# Mutating a minibinder against a TfoX N-terminal domain

The site on this TfoX N-terminal domain-containing protein, from the Parcubacteria group, posed a problem of mixed chemistry. Aromatic and aliphatic side chains, which favor burial, lay among lysines and an arginine, which need water or polar partners. A 91-residue minibinder had to accommodate both.

Target sequence: MSTSAEYTDYVLDQLSSLGVIHTSKMFGGVLLIIYGTQLGVIIEDILYFKVTAPELQTKLQTQGSQQFTYTRKDKEEPVVIKNWWSVPEEILEDRDKVVDLANITLGREDL

Starting binder: QLLNETYDLRVPEGNMTFSIRIRPEKSNGSKERALSRIADQYAREKNLDEDQRQYFKDGLENFVYDFVKEQGLGDPDDVDIDDKEAEIEEQ

Predicted structure:
Amino acid sequence: MSTSAEYTDYVLDQLSSLGVIHTSKMFGGVLLIIYGTQLGVIIEDILYFKVTAPELQTKLQTQGSQQFTYTRKDKEEPVVIKNWWSVPEEILEDRDKVVDLANITLGREDL
Amino acid sequence: QLLNETYDLRVPEGNMTFSIRIRPEKSNGSKERALSRIADQYAREKNLDEDQRQYFKDGLENFVYDFVKEQGLGDPDDVDIDDKEAEIEEQ
């Protein structure tokens, strides 16, 4: 599966006040990088942020966020990438909210 | 006597291409070691963290799986892989 250019452009527009975000392709996904720091990834038209703080993970989960999972061929169990958390649509569509979340994950603001 | 055949597979991923050799004969653990070395090289070149390295490695394994099945080379778990130097085609 892949990520559409239209979705990628939408995400970049919603995050535009953060500064210059660079993109790099990886296995159908798009890495988002700002000032040399990984912000997140877009996979199958879902934006994921790199979230390592347990308190933020818990807060996001209550807002409908989920960890990224994928399957390998010939394996039954999905693989969970523990630190990739989806950005809920209610947050993504509100520029102030998604930028605030991004700044928290980047360590620029407190939770 | 059975002949060992080799196949050179070019694995495109973004601006990089990996060349790997696949032999349709059982090999104890050589596939896993080769995929791990390729994933390590890719992660270094792209500055990937461990989660991204894992995602890439599993994607590469799926790609090899599909190639082995499409080419009729037998069980994807029974093939031998020799990794070759990766080619980086920077734009």

All structures were predicted, and each effect came from comparing modelled interfaces, not from measurement. Every mutation was in the binder, and each mutant was compared with the parent, the best design up to that point.

## p.Gly59Leu + p.Asn62Phe

In the second helix, Gly59 grazed target Phe27, while Asn62 lay against target Arg72 and Lys73, hydrogen-bonding to the latter's backbone. Predicted binding was essentially unchanged. Leu59 reached target Met1 and Phe27, but Phe62 kept only its packing on Lys73, and binder Asp66 lost its salt bridge. Nonpolar gains may have offset polar losses.

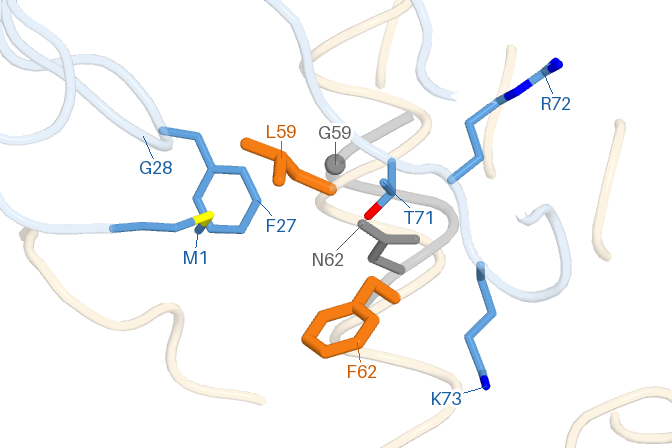
p.Gly59Leu + p.Asn62Phe near target Met1, Phe27, Arg72 and Lys73, with old side chains gray, new ones orange and target residues blue. In every panel, a dashed line is a polar contact in that particular model; the discussion ignores those that don't recur across predictions.

## p.Gln54Trp

Gln54, on the same helix, only brushed target Tyr70. The mutation was predicted to be harmful. No reliable pose emerged, so contacts could not explain the loss.

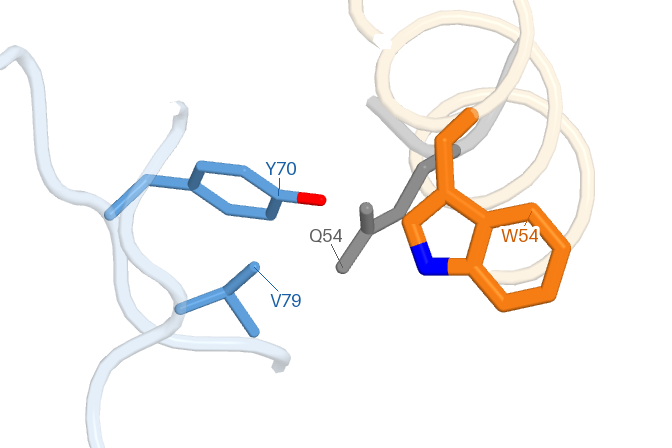
p.Gln54Trp beside target Tyr70 and Val79.

## p.Asp51Leu + p.Asp58Ala + p.Asn62Tyr

Along the second helix, Asp51 touched target Ile81, Asp58 hydrogen-bonded to target Tyr70 and lay against Arg72, and Asn62 met target Arg72 and Lys73. Predicted binding was far weaker, and the pose was uncertain. Removing two carboxylates near a basic surface was a plausible cause, but no mutation was isolated.

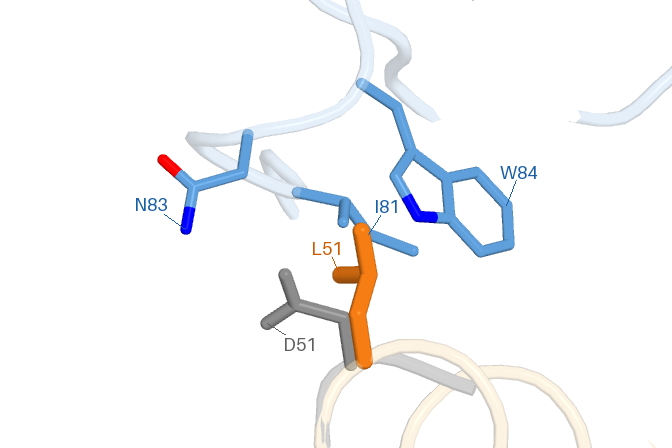
p.Asp51Leu, laid onto the parent's pose, near target Ile81, Asn83 and Trp84.

## p.Glu13Ser + p.Gln52Arg + p.Tyr65Trp

Glu13, in the first strand, rested on target Phe27. In the second helix, Gln52 hydrogen-bonded to target Gln38 and touched Trp84, while Tyr65 met target Lys73 and Asp74. The combination was computed to be unfavorable. Arg52 and Trp65 kept those partners, but short Ser13 hardly reached the target, and binder Asn47 lost its hydrogen bond to Gln38. Either loss could have contributed.

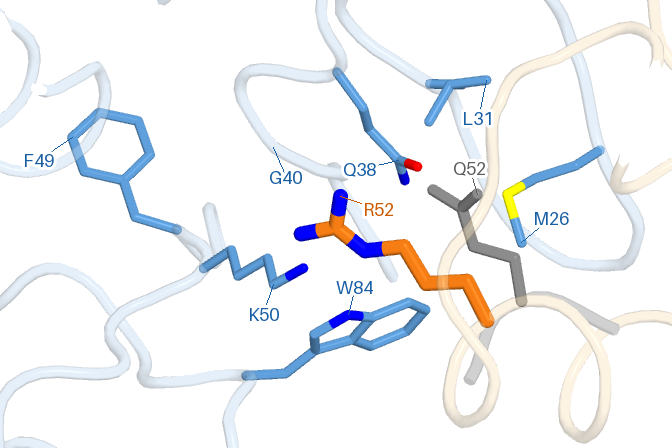
p.Gln52Arg among target Leu31, Gln38, Lys50 and Trp84.

## p.Tyr42Glu

Tyr42, in the first helix, leaned on target Met26. Replacing it was predicted to be harmless. Glu42 merely skimmed target Lys25, suggesting that the ring contributed little in this parent.

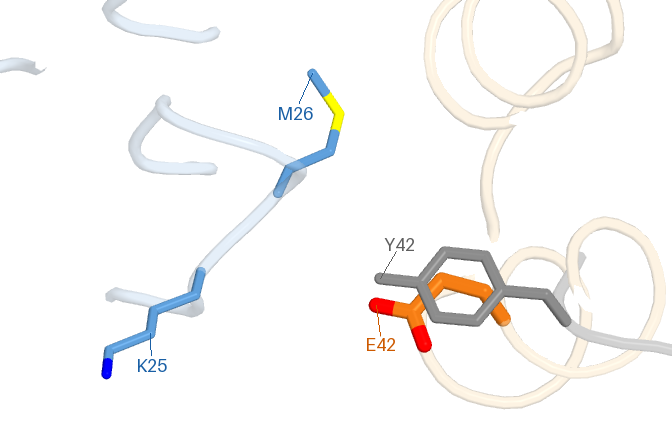
p.Tyr42Glu beside target Lys25 and Met26.

## p.Leu60Asp

Leu60, in the second helix, sat against target Phe27. Predicted binding weakened, and the mutant could not be placed reliably. A carboxylate is costly to bury and was probably a poor substitute for leucine beside an aromatic ring.

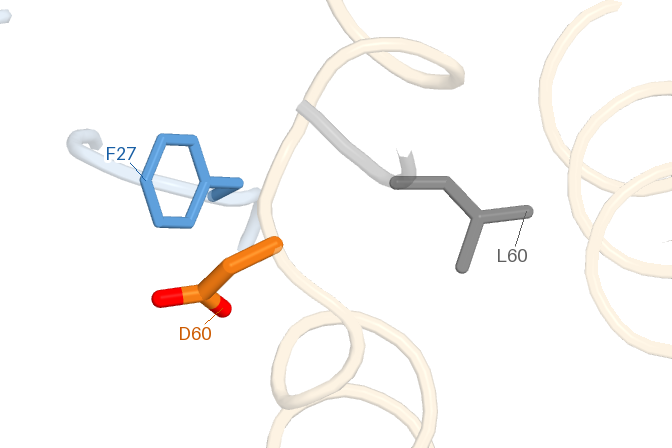
p.Leu60Asp beside target Phe27.

## p.Gly59Asn

Gly59, lacking a side chain, made only glancing contact with target Phe27. Predicted binding was stronger, and this mutant became the parent. Asn59 and binder Val11 both settled against Phe27, probably enclosing the ring more fully. The earlier leucine had also reached it, but any benefit may have been masked by the accompanying p.Asn62Phe.

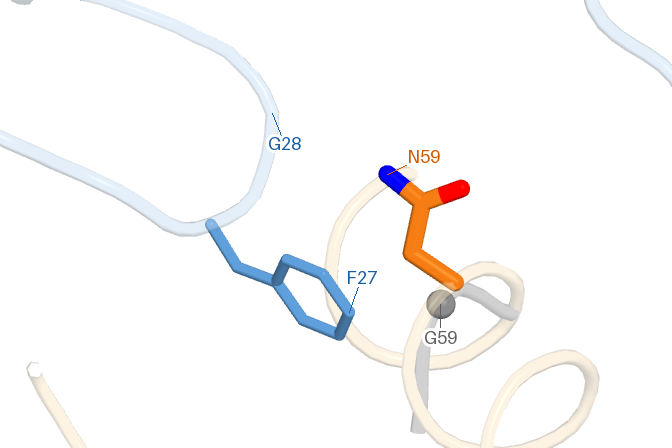
p.Gly59Asn near target Phe27 and Gly28.

## p.Val11Leu

Val11, in the first strand, now touched target Phe27. The mutation was computed to be neutral. Leu11 made the same contact, so the extra carbon apparently added nothing useful.

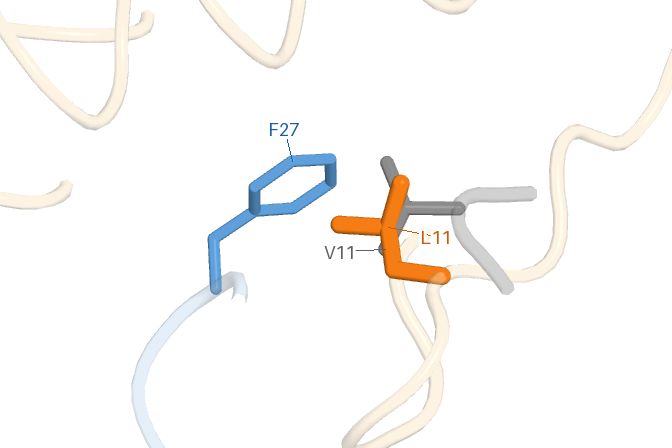
p.Val11Leu beside target Phe27.

## p.Asp49Leu + p.Tyr55Leu + p.Asp77Lys

Loop residue Asp49 formed a salt bridge with target Lys50, and helical Tyr55 nestled among target Met26, Ile43, Phe68 and Tyr70. Asp77, in another loop, sat near the like charge of target Asp74. Predicted binding held level. Leu49 traded the salt bridge for packing on target Gln38 and Lys50, Leu55 remained in the hydrophobic patch, and Lys77 scarcely met Asp74. Leucine may have sufficed at position 55, although compensation was possible.

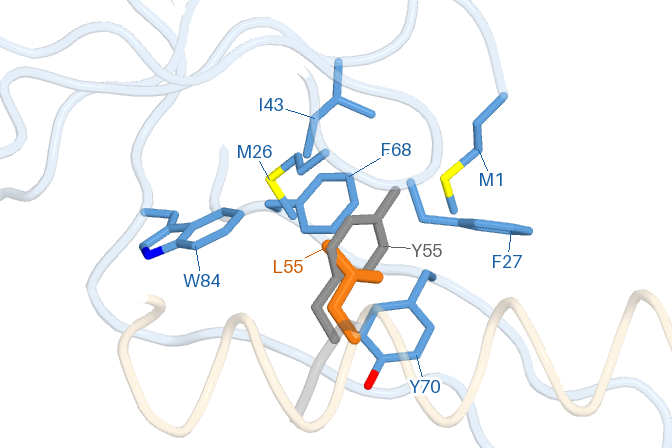
p.Tyr55Leu among target Met26, Ile43, Phe68, Tyr70 and Trp84.

## p.Tyr42Arg + p.Gln52Phe

Tyr42 touched target Met26 and hydrogen-bonded to the Phe27 backbone, while Gln52 bonded to target Gln38 and lay on Trp84. Together the mutations were predicted to be harmless. Arg42 bonded to the backbone of target Lys25, which binder Lys46 released. Phe52 spread across target Met26, Leu31, Gln38, Val41 and Trp84, perhaps making up for its lost hydrogen bond.

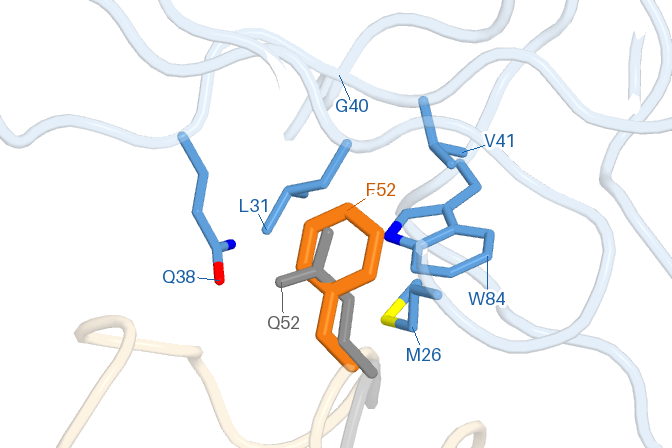
p.Gln52Phe among target Met26, Leu31, Gln38, Val41 and Trp84.

## p.Lys46Thr + p.Asp51Met

From the first helix, Lys46 hydrogen-bonded to target Ser24 and the Lys25 backbone, while Asp51 touched target Ile81. This pair was computed to be unfavorable. Met51 packed against target Ile81 and Lys82, but Thr46 made no lasting contact. Threonine was probably too short to replace lysine's bonds, though the lost acid may also have mattered.

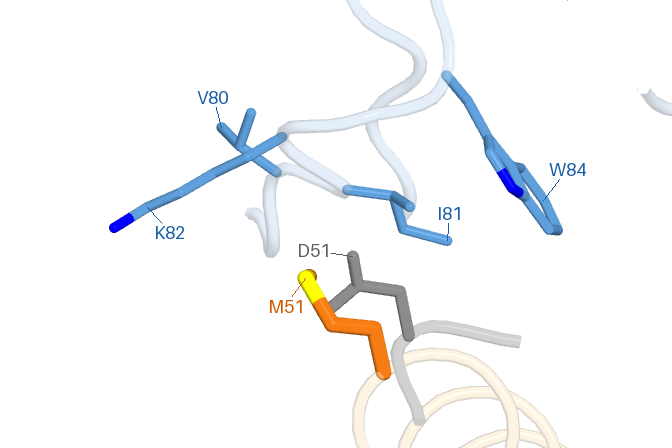
p.Asp51Met near target Ile81, Lys82 and Trp84.

## p.Asn47Arg + p.Tyr65Asp + p.Ile81Val

The loop backbone at Asn47 hydrogen-bonded to target Gln38, and Tyr65 lay against target Lys73 and Asp74. The binder's own Ile81, in its third strand, had no consistent target contact. The set was predicted to be helpful and was carried forward.

The pose shifted, with Arg47 bonding to the backbone of target Gly36, Asp65 forming a salt bridge with target Lys73, and Val81 staying clear. Binder Glu13 and Gly14 gained hydrogen bonds to the backbone of target Phe27 and Lys25, respectively. These may have outweighed the backbone bonds lost by binder Tyr42 and Lys46 and the salt bridge lost by Asp49.

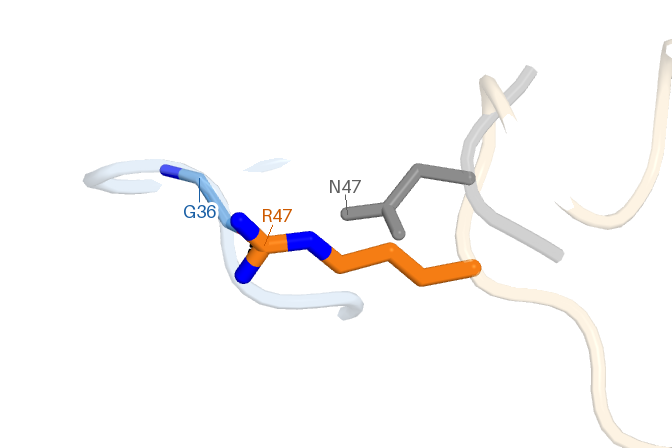
p.Asn47Arg beside target Gly36.

## p.Tyr42Phe + p.Phe63Lys

Tyr42 now lay on target Met26 and Leu31, and Phe63, in the second helix, on target Phe27. Predicted binding strengthened, making this mutant the parent. Phe42 kept Met26, and Lys63 still touched Phe27, presumably through its methylene chain. Binder Asn62 regained target Lys73, whose salt bridge passed from Asp65 to Asp66. The contacts did not clearly explain the gain or assign it to either mutation.

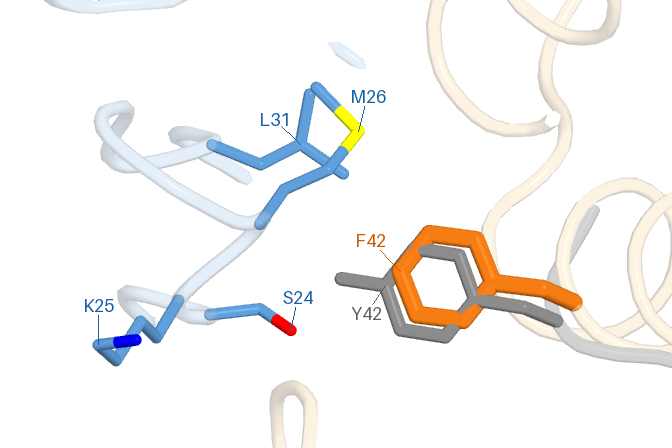
p.Tyr42Phe near target Ser24, Lys25, Met26 and Leu31.

## p.Glu13Ala + p.Leu48His

Glu13 lay across target Met26 and Phe27 and bonded to the latter's backbone, while loop residue Leu48 touched target Leu31. The pair was computed to be highly unfavorable. In a shifted pose, Ala13 lost contact and His48 only grazed Met26. Binder Gly14, Phe42 and Lys46 also lost interactions, suggesting that the grip on target residues 24–27 had loosened broadly.

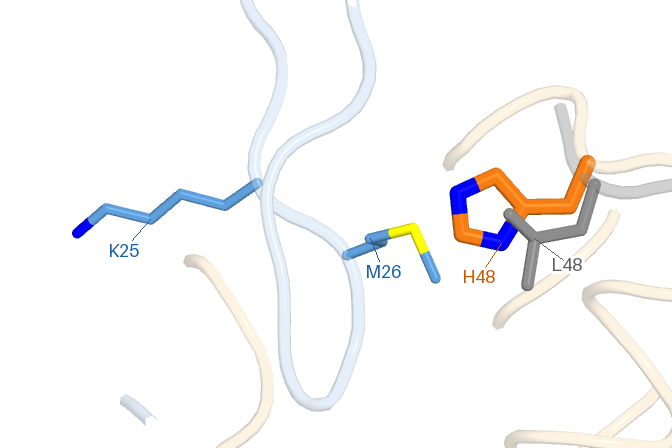
p.Leu48His near target Lys25 and Met26, with the parent laid onto the new pose.

## p.Phe56Tyr

Phe56, in the second helix, rested against target Met26 and Phe27. Adding a hydroxyl was predicted to be harmful. Tyr56 kept both partners, but binder Asn62 and Asp66 lost their hold on target Lys73. The polar group may have fitted poorly here and nudged the helix.

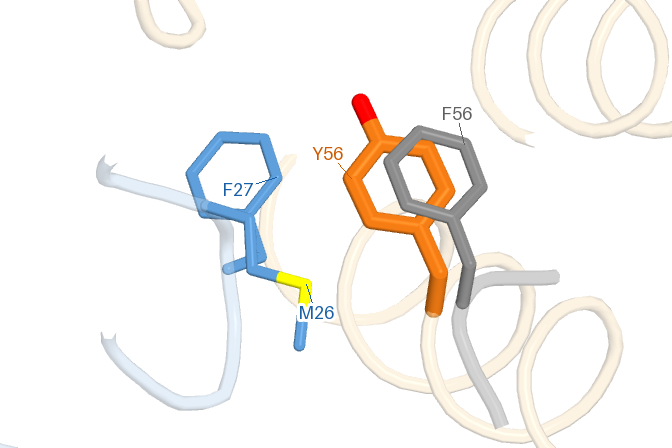
p.Phe56Tyr beside target Met26 and Phe27.

## p.Glu13Trp + p.Leu48Trp

In the parent, Glu13 supplied packing and a hydrogen bond at target Met26 and Phe27, and Leu48 met target Leu31. Predicted binding was much weaker. Trp13 touched Phe27 without the bond, Trp48 barely reached the target, and the pose moved. Binder Gly14, Phe42 and Lys46 again lost interactions, so bulk seemed no substitute for the original fit.

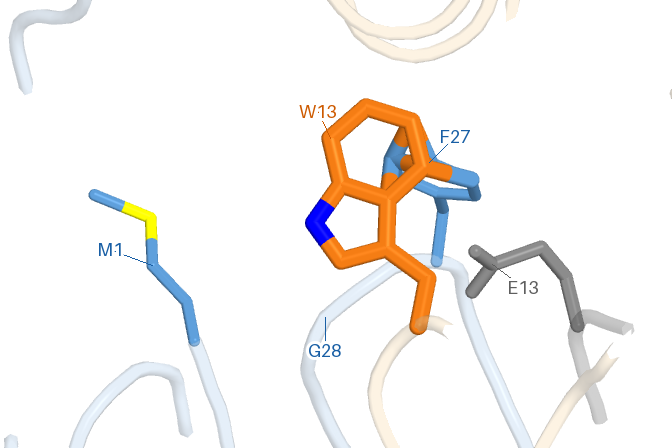
p.Glu13Trp near target Met1, Phe27 and Gly28, with the parent laid onto the new pose.

## p.Phe42Glu + p.Lys46Asn + p.Asp49Tyr

Phe42 touched target Met26, Lys46 bonded to target Ser24 and lay on Leu31, and Asp49 just brushed target Asn83. The trio was predicted to be very harmful, leaving no trustworthy pose. Glutamate at 42 had been tolerated in an earlier parent, so shortening Lys46 was a reasonable but unproven suspect.

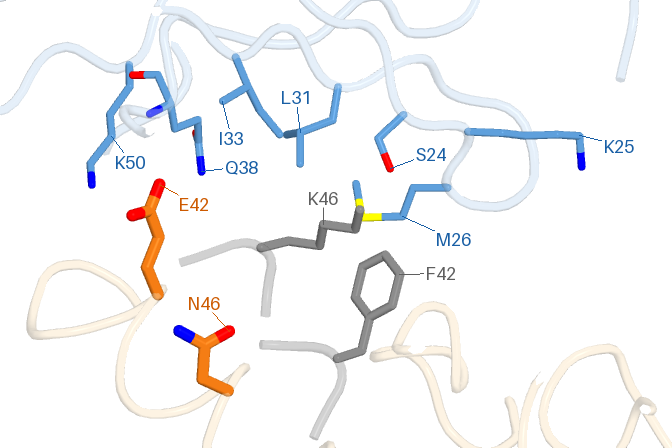
p.Phe42Glu + p.Lys46Asn, laid onto the parent's pose, near target Ser24, Lys25, Met26 and Leu31.

## p.Glu13Tyr + p.Asp58Tyr

Glu13 held target Met26 and Phe27, while Asp58 hydrogen-bonded to target Tyr70 and now formed a salt bridge with Arg72. The mutations were computed to be unfavorable. Both tyrosines retained some packing, but the pose shifted and those polar bonds vanished. The rings apparently could not replace what the carboxylates had provided.

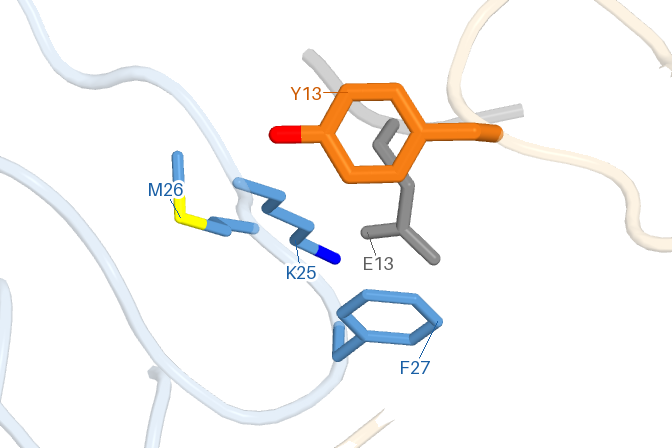
p.Glu13Tyr near target Lys25, Met26 and Phe27.

## The resulting design

The best design combined p.Tyr42Phe + p.Asn47Arg + p.Gly59Asn + p.Phe63Lys + p.Tyr65Asp + p.Ile81Val. Its interface was modelled with confidence, and its predicted binding was far stronger than the starting binder's.

Final binder: QLLNETYDLRVPEGNMTFSIRIRPEKSNGSKERALSRIADQFAREKRLDEDQRQYFKDNLENKVDDFVKEQGLGDPDDVDVDDKEAEIEEQ

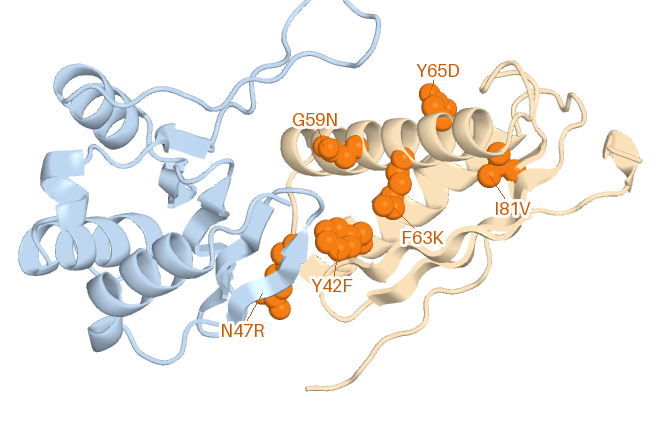
The final complex, with the target pale blue, the binder pale orange and side chains that differ from the start as orange spheres.

## What the target wanted

The predictions favored enclosing target Phe27, using binder Val11, Glu13, Phe56, Asn59, Leu60 and Lys63. Single mutations supported asparagine over glycine at 59, phenylalanine over tyrosine at 56, and leucine over aspartate at 60. Binder Tyr55 covered the neighboring hydrophobic patch, where leucine also seemed acceptable.

Around this core, the models favored well-placed polar groups. Binder Glu13, Gly14 and the long Lys46 hydrogen-bonded along target residues 24–27, with Leu48 packed on target Leu31. Binder Asp51, Asp58 and Asp66 paired with target Lys82, Arg72 and Lys73, respectively. Every mutant that replaced residue 13, 46, 48, 51 or 58 had weaker predicted binding, although each carried other mutations too.

Positions 11, 42 and 52 appeared more permissive. The predictions argued against tryptophan at 54, added polarity at 56 or 60, shorter side chains at 46, and exchanging the acids at 13, 51 and 58 for hydrophobic bulk.